# Antibody interface variants against a PTS sugar transporter subunit IIB

## The starting design

The target is subunit IIB of a PTS sugar transporter from Gammaproteobacteria, possibly a single domain of it. The binder is an antibody Fv.

Target sequence: MNKILLVCAAGMSTSMLMKRMKDYACSIGHESVIEAHGVDVLKDVIAKYDVVLVAPQIRFKLAEIQKLAEMHGKKSDAINPLQYGAMNGEKVYQQAIDLISSK

Starting Fv: VH: QVQLVQSGAEVKKPGASVKVSCKASGYRKGYYLYSWVRQAPGQGLEWMGVIDNDDDTLYAQKLQGRVTMTTDTSTSTAYMELRSLRSDDTAVYYCARDYVWYFDVWGQGTTVTVSS VL: DIQMTQSPSSLSASVGDRVTITCRASEDAFNQLSWYQQKPGKAPKLLIYAVDKLHTGVPSRFSGSGSGTDFTLTISSLQPEDFATYYCQQEFLPSTFGQGTKLEIK

A model of the two together, with the target as the first chain:
Amino acid sequence: MNKILLVCAAGMSTSMLMKRMKDYACSIGHESVIEAHGVDVLKDVIAKYDVVLVAPQIRFKLAEIQKLAEMHGKKSDAINPLQYGAMNGEKVYQQAIDLISSK
Amino acid sequence: QVQLVQSGAEVKKPGASVKVSCKASGYRKGYYLYSWVRQAPGQGLEWMGVIDNDDDTLYAQKLQGRVTMTTDTSTSTAYMELRSLRSDDTAVYYCARDYVWYFDVWGQGTTVTVSS
Amino acid sequence: DIQMTQSPSSLSASVGDRVTITCRASEDAFNQLSWYQQKPGKAPKLLIYAVDKLHTGVPSRFSGSGSGTDFTLTISSLQPEDFATYYCQQEFLPSTFGQGTKLEIK
């Protein structure tokens, strides 16, 4: 089971992307948990997830979020902005899986 | 600061192609997109498409098949080529660069005139 | 594709007036909407992104509001340099612009 955290500042744009990511995961037989949280609660929830994806709108916080993720042994990166903007659930999901698999 | 400098004005005949360049300077590190937007005389802004750091593209549906966007990272230059030109392709063509899908830095524009 | 409809297409106003321009999306824009100002012969200039976030260097008399499909740009006290054409843009891909609103001095 893959547990994916999206860190965002505005929940509405993230909810459609999460839905498309969940739909894709289901279509390929993956059991995945995909959830969104704001930066303010990240310390409280980050331990529950395998990977952290940062919404492009808050990319200026990426270094801070990556430090926190590294402290918990978690991979993190900013979501690819073209795929986020297109709400491409397949490509964003694959980005998360690639991060989980990376060294 | 990032600046985008575009190639000069072009006059073309119907059926020809045009390739507009957009050179970036004052470059910020990181991921970003190049979008192209055109504006016909007296008309509004029309988004044409986008290219990212990984050479992935998305084109406006009405231009699909006629437009190609490329980048050359060694020269920090983006290109937009529009083929099979028609008179209604007469416009100012803008490039814009952005970290998030709004356009905070624009090129000065390139006038392309298509006339017989 | 999300279609954007601006209104009015043009308006005349005086310095000091409060001006409101609206933009309607054909479907939910998920609070991803920006506003641009364009003067003749110049590239557009970003004013507001993500519905209500003021771009750096833009005067505070500009503000944005709205949600879902209905969005508004407001200029609280019009200045001589504000006479221009204004465009909304829905920020998701494929991106689309409203047709523009020309603001002229009375």

All structures and outcomes here come from computation, and no affinity has been measured. Binder residues carry H: or L: for the heavy or light chain and are numbered sequentially along each chain, not by an antibody scheme. Unprefixed residues belong to the target.

In CDR-H3, H:Val100 and H:Trp101 lie against the Pro56–Gln57 loop. The tryptophan also covers Pro81, Tyr84 and Gly85 on a helix and hydrogen-bonds to the Pro81 backbone. H:Leu33, H:Val50 and H:Asp52 gather around Leu82, while H:Tyr31 rests on Pro81 and hydrogen-bonds to Asn80. L:Leu93 packs against Leu82, Gly85 and Ala86, with a backbone-to-backbone hydrogen bond to Gly85. L:Phe92 meets Gly85 and Met87, and L:Phe30 meets Ser13 and Met16.

Each variant is compared with its parent, the best design up to that point.

## Leu82 and the Gly85–Met87 edge

Variant 1, H:p.Tyr31Asp + H:p.Leu33Arg + H:p.Asp56Pro + L:p.Leu93Ile, gives a large predicted loss. No reliable pose emerges, so the new contacts are unknown. Charges replace side chains that covered Pro81 and Leu82, which may suit those nonpolar residues poorly, but the four changes cannot be separated.

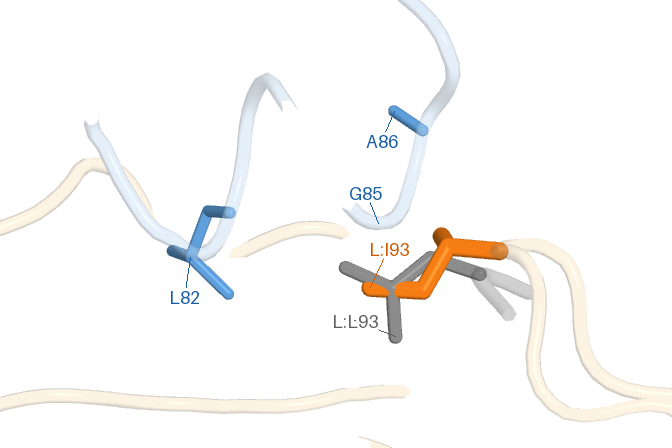
L:p.Leu93Ile near Leu82, Gly85 and Ala86, with the old side chain gray, the new one orange and target residues blue. Dashes in these pictures mark polar contacts in a single prediction; the text follows the consensus of the predictions, so the two can differ.

Variant 2, H:p.Val50Asp + L:p.Phe30Trp, is also predicted to be strongly deleterious and cannot be placed with confidence. A carboxylate in CDR-H2 would be costly to bury against Leu82, and a larger ring in CDR-L1 might crowd Ser13 and Met16. Either could be responsible.

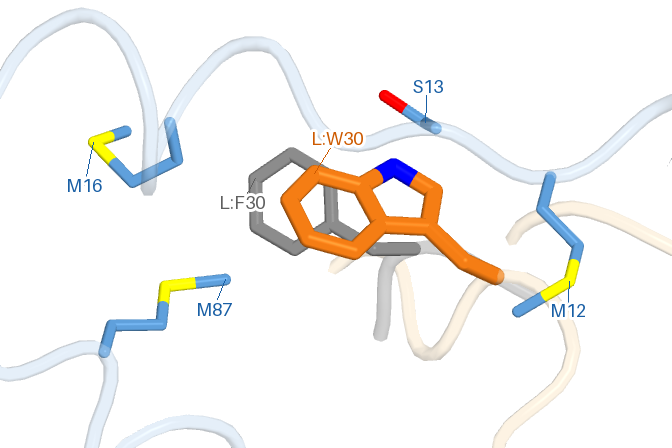
L:p.Phe30Trp with Met12, Ser13, Met16 and Met87.

Variant 3, H:p.Gly30Asp + L:p.Phe92His, is predicted to be neutral. H:30, in CDR-H1, makes no stable contact with either residue. The CDR-L3 histidine keeps Met87 but gives up Gly85, while H:Leu33 moves from Leu82 to Pro81. Phenylalanine seems dispensable at L:92, although the starting design remains the parent.

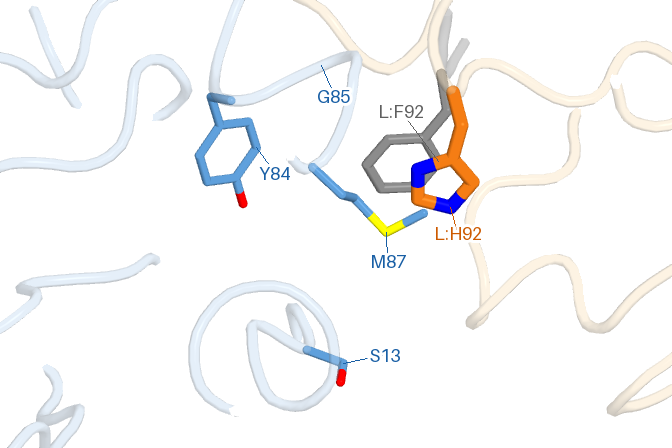
L:p.Phe92His with Tyr84, Gly85 and Met87.

Variant 4, H:p.Asp52Gln + L:p.Phe92Pro, yields a predicted gain and becomes the parent. The pose shifts: H:Gln52 lies against Pro81, where the aspartate met Leu82, and L:Pro92 retains only Met87. H:Tyr31 reaches Arg59 and H:Tyr99 hydrogen-bonds to the Gln57 backbone, while H:Trp101 leaves Pro56 and Gln57. Removing a charge beside a nonpolar patch may contribute, as may stiffening CDR-L3 with proline.

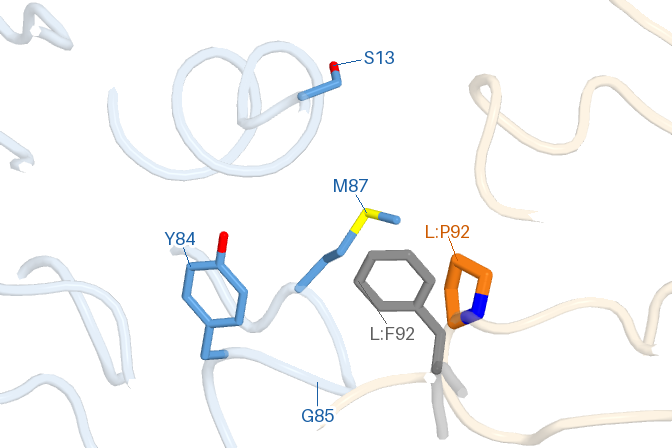
L:p.Phe92Pro with Tyr84, Gly85 and Met87.

## The heavy-chain loops around Pro56 and Pro81

Variant 5, H:p.Val100Thr + L:p.Lys53His, is expected to hurt. In the parent, H:Val100 packs against Pro56, Pro81 and Tyr84 and hydrogen-bonds to Gln57 through its backbone. Threonine is similar in shape but packs only against Gln57, suggesting that its hydroxyl is ill suited to the surrounding rings. The CDR-L2 histidine merely grazes Gly11, where lysine packed, and the hydrogen bonds from H:Tyr99 and H:Trp101 disappear.

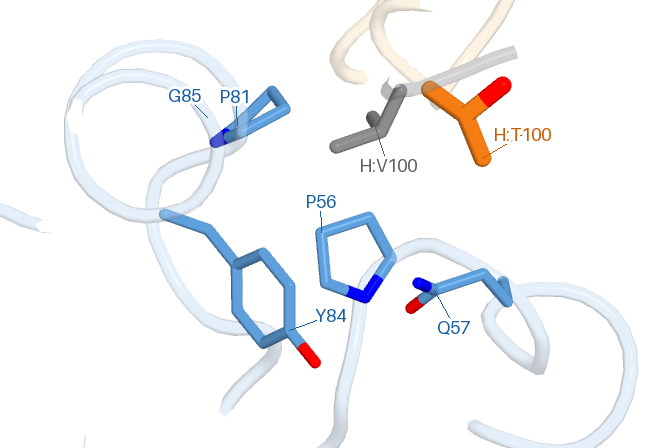
H:p.Val100Thr among Pro56, Gln57, Pro81 and Tyr84.

For variant 6, H:p.Gly30Ser + H:p.Tyr31Trp + H:p.Val100Ile + L:p.Leu93Phe, the prediction is neutral, and the parent stays. Isoleucine preserves the valine's nonpolar packing. L:Phe93 retains Gly85 and Ala86, along with a backbone hydrogen bond that needs no particular side chain. H:Ser30 has no lasting contact, and H:Trp31 only brushes the target, losing the tyrosine's bond to the Gln57 backbone. New packing between H:Val50 and Leu82 may offset this.

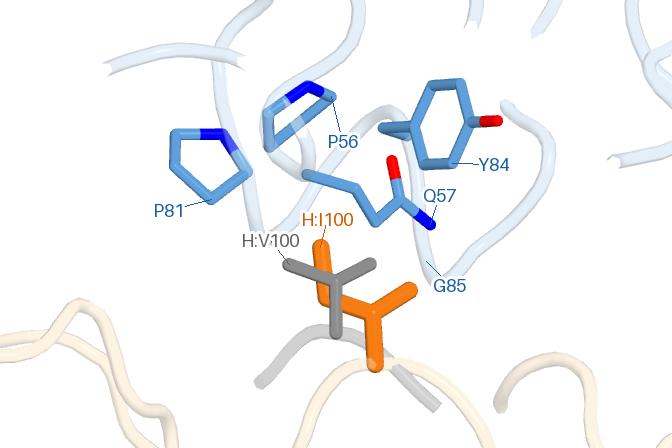
H:p.Val100Ile among Pro56, Pro81 and Tyr84.

Variant 7, H:p.Gly30Asp + H:p.Leu33Ile, brings a large predicted loss, with no dependable pose. The aspartate was tolerated in variant 3, albeit on another parent, so suspicion falls on the isoleucine. H:Leu33 spans Pro81 and Leu82, and branching closer to the backbone may spoil that fit or the loop's shape.

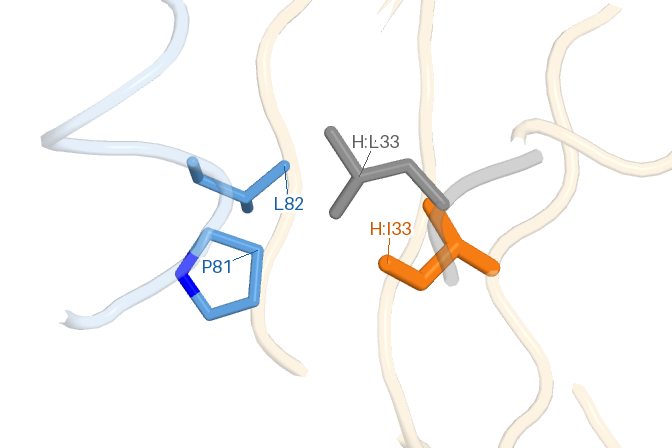
H:p.Leu33Ile beside Pro81 and Leu82.

Variant 8, H:p.Tyr31Arg + L:p.Phe30Leu, is predicted to be deleterious. The tyrosine lay on Arg59 and bonded to the Gln57 backbone, whereas the arginine packs against Pro81, possibly repelled by Arg59. H:Tyr99 also loses its hold on Gln57. L:Leu30 keeps the phenylalanine's contacts with Met16 and Met87, so the visible disruption is mainly on the heavy-chain side.

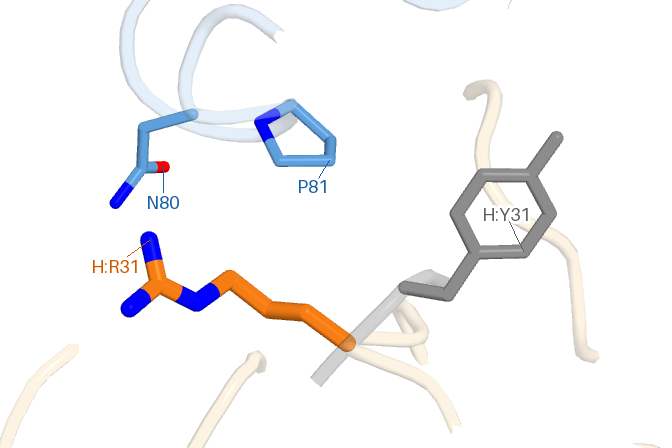
H:p.Tyr31Arg near Asn80 and Pro81, with the old binder laid onto the new pose.

Variant 9, H:p.Leu33Phe + L:p.Leu93Ile, is expected to hurt severely, and its pose is unresolved. Both changes keep hydrophobic character, which points to shape. A ring may be too bulky against Pro81 and Leu82, or a β-branched residue may disturb the CDR-L3 backbone where it bonds to Gly85.

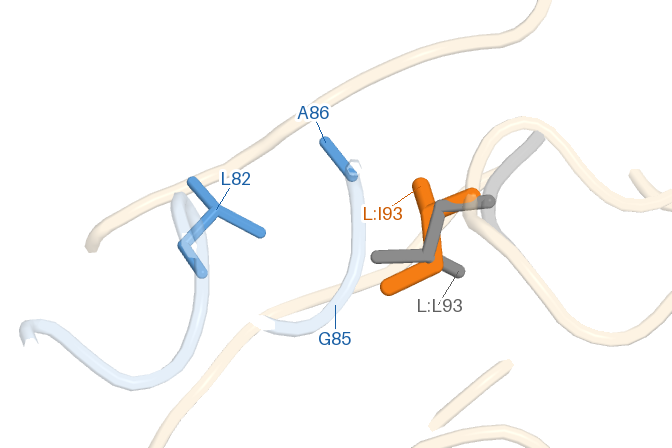
L:p.Leu93Ile beside Leu82, Gly85 and Ala86.

Variant 10, H:p.Leu33Phe + H:p.Gln52Asp + H:p.Tyr99Asp + L:p.Pro92Leu, likewise gives a large predicted loss without a credible pose. It repeats the phenylalanine, undoes both gains in composition made by variant 4 and replaces the tyrosine that holds Gln57. With the partners of Pro81, Leu82, Gln57 and Met87 all altered, no single cause can be assigned.

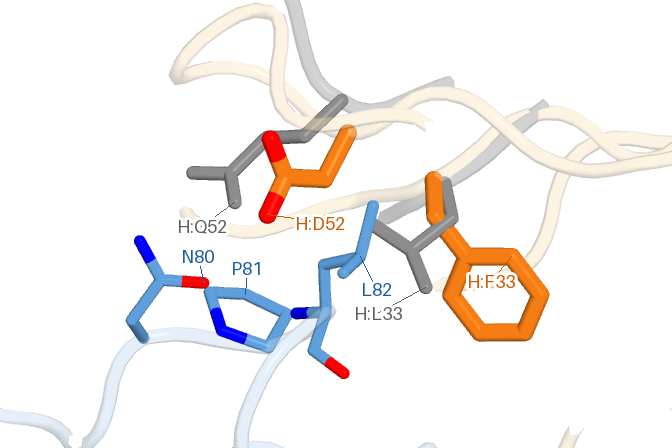
H:p.Gln52Asp + H:p.Leu33Phe near Asn80, Pro81 and Leu82, with the variant laid onto the earlier design's pose.

## The Ser13 and Arg59 flanks

Variant 11, H:p.Val100Ile + L:p.Ala29Ile + L:p.Asn31Asp + L:p.Gln32Lys, is predicted to be beneficial and becomes the parent. H:Ile100 packs against Pro56, Gln57 and Tyr84. In CDR-L1, L:Lys32 hydrogen-bonds to the Ser13 backbone and lies against Met87, whereas glutamine only skimmed Met12 and Ser13. L:Ile29 and L:Asp31 come into faint contact with Met16 and Ser13, respectively, and L:Phe30 trades Met87 for Lys19. Because H:Ile100 also appeared in a neutral variant, CDR-L1 is a plausible source of the gain, though this is not isolated.

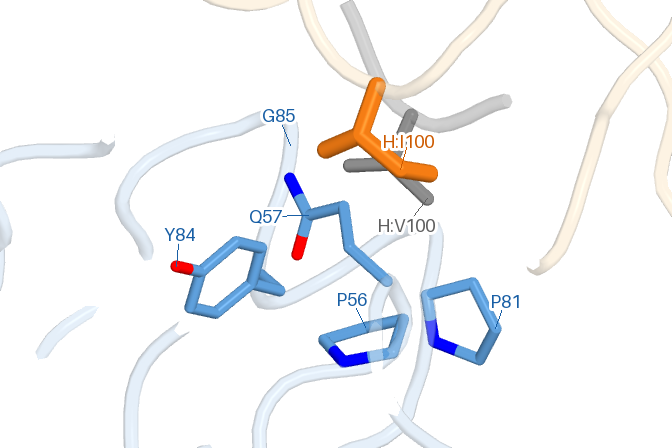
H:p.Val100Ile with Pro56, Gln57 and Tyr84.

Variant 12, H:p.Tyr31Glu + H:p.Trp101Leu, is expected to help, and both changes are carried forward. Glutamate keeps the tyrosine's packing against Pro56, Arg59 and Pro81, adding a salt bridge to Arg59 and a backbone-to-backbone hydrogen bond with Pro56. Leucine retains Gly85 and Met87 but gives up Met12, Tyr84 and the tryptophan's hydrogen bond to Gly85. The framework residue L:Tyr49 takes over Met12, and H:Leu33 regains Pro81. Charge pairing is an attractive explanation, but the smaller CDR-H3 residue may also let the surfaces settle together.

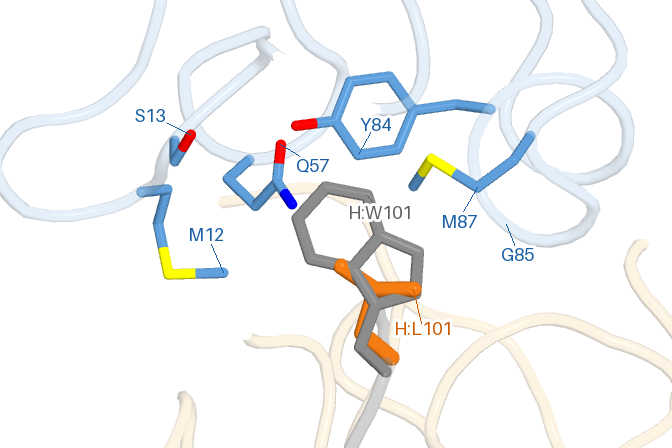
H:p.Trp101Leu with Met12, Tyr84, Gly85 and Met87.

Variant 13, H:p.Gly30Ile + H:p.Glu31Asp + L:p.Phe30Arg + L:p.Glu91Arg, produces a predicted loss. Aspartate keeps the Arg59 salt bridge but loses the glutamate's packing and backbone bond, suggesting that length matters as well as charge. L:Arg30 keeps Met16 and hydrogen-bonds to Ser15 but leaves the like-charged Lys19. H:Ile30 makes no stable contact, L:91 remains marginal at Gly85, and H:Leu101 slips from Gly85 and Met87 to Met12.

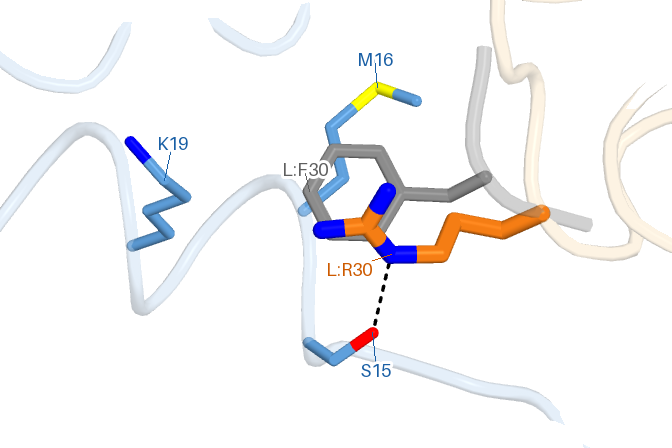
L:p.Phe30Arg with Ser15, Met16 and Lys19.

## The CDR-H2 rim and the CDR-H3 contacts

Variant 14, H:p.Asp56Trp + H:p.Tyr99His, is predicted to be strongly deleterious. Tryptophan packs against Leu82, which the aspartate hardly reached, but histidine loses the tyrosine's contact with Gln57. H:Leu33 also releases Pro81, and L:Tyr49 releases Met12. The smaller, more polar ring at H:99 may fail to support the central interface, though the tryptophan could also displace it.

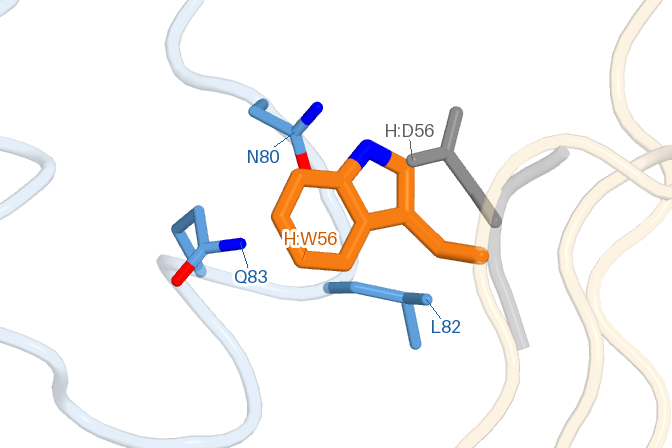
H:p.Asp56Trp near Asn80, Leu82 and Gln83.

Variant 15, H:p.Lys29Tyr + H:p.Asp56Met + L:p.Phe30Glu + L:p.Pro92Phe, is expected to hurt. H:Met56 reaches Leu82, and L:Glu30 hydrogen-bonds to Ser13, Ser15 and the Met16 backbone. However, H:29 loses Phe60, L:30 loses Lys19 and L:92 loses Met16, while H:Tyr99 leaves Gln57. The new hydrogen bonds, which must compete with water, apparently do not repay the lost packing.

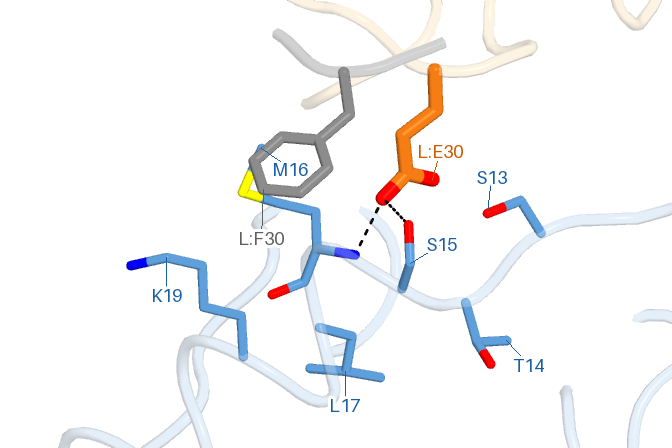
L:p.Phe30Glu with Ser13, Ser15, Met16 and Lys19.

Variant 16, H:p.Thr57Ile + H:p.Ile100Tyr + H:p.Tyr102Val + L:p.Lys53Thr, results in a predicted loss. H:Tyr100 keeps the isoleucine's partners and adds Pro81, so its contacts do not explain the result. H:57 stays marginal at Leu82. The shorter H:Val102 and L:Thr53 no longer reach Met12 and Gly11, respectively, and L:Tyr49 also leaves Met12. Weaker coverage of that target loop is a possible cause.

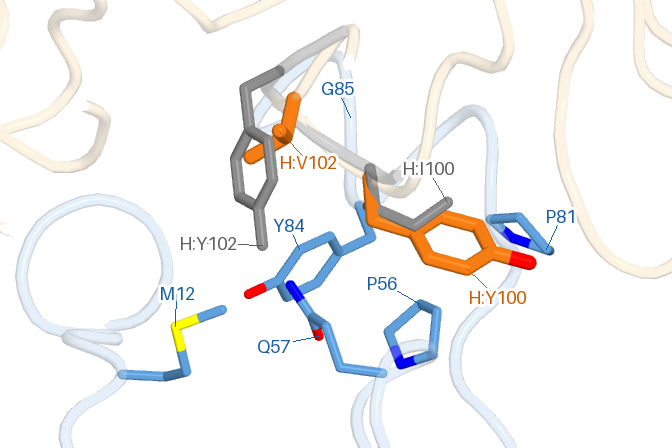
H:p.Ile100Tyr + H:p.Tyr102Val with Met12, Pro56, Gln57, Pro81 and Tyr84.

Variant 17, H:p.Asp56Gly + H:p.Tyr99His + H:p.Leu101Ile + L:p.Asp28Leu, gives a large predicted loss. H:His99 again fails to hold Gln57, and H:Ile101 keeps Gly85 but loses Met87. H:56 and L:28 remain peripheral, at Leu82 and Met16. A second large loss with H:His99, now with a very different residue at H:56, strengthens the inference that the tyrosine matters.

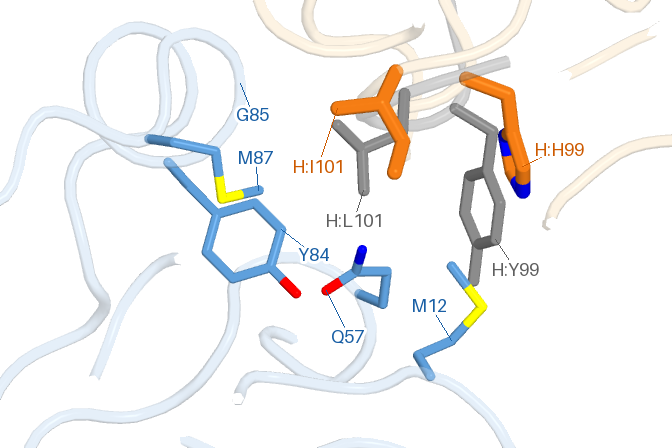
H:p.Leu101Ile + H:p.Tyr99His with Gln57, Gly85 and Met87.

## What the target wants from a binder

The best design overall is variant 12, which also carries the changes from variants 4 and 11. It shows a large predicted gain over the starting design, and its modelled interface is confident.

Final Fv: VH: QVQLVQSGAEVKKPGASVKVSCKASGYRKGEYLYSWVRQAPGQGLEWMGVIQNDDDTLYAQKLQGRVTMTTDTSTSTAYMELRSLRSDDTAVYYCARDYILYFDVWGQGTTVTVSS VL: DIQMTQSPSSLSASVGDRVTITCRASEDIFDKLSWYQQKPGKAPKLLIYAVDKLHTGVPSRFSGSGSGTDFTLTISSLQPEDFATYYCQQEPLPSTFGQGTKLEIK

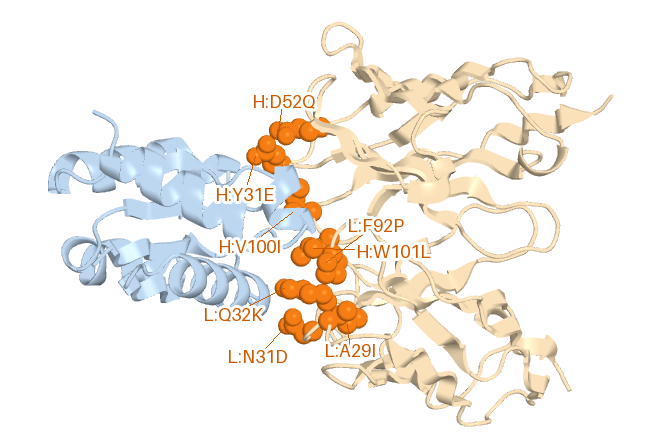
The whole final complex, with the target pale blue, the binder pale orange and side chains that differ from the start shown as orange spheres.

The predictions favor a closely fitted, mostly nonpolar center. H:Leu33 and the uncharged H:Gln52 meet Pro81, and H:Val50 meets Leu82. In CDR-H3, the favored pattern is tyrosine at H:99 against Gln57, a medium-sized aliphatic residue at H:100 against Pro56 and Tyr84, and leucine at H:101 against Gly85 and Met87. CDR-L3 contributes a compact proline at L:92 against Met16 and Met87, and a backbone hydrogen bond to Gly85 from L:93, where leucine or phenylalanine appears acceptable.

On the flanks, the predictions favor a long acidic side chain at H:31 for Arg59 and a long hydrogen-bond donor, lysine, at L:32 for the Ser13 backbone. L:Phe30 covers Ser15, Met16 and Lys19, while H:Lys29, L:Tyr49 and L:Lys53 cover Phe60, Met12 and Gly11, respectively.

The predictions argue against replacing H:Leu33 or H:Tyr99, since every variant that does so is a large predicted loss. They also disfavor charge at H:50, a hydroxyl at H:100, a positive charge at H:31, isoleucine at L:93 and trading away L:Phe30. Added contacts at the rim do not appear to compensate for packing lost at the center. Every variant combines changes, so these preferences for individual positions remain inferences.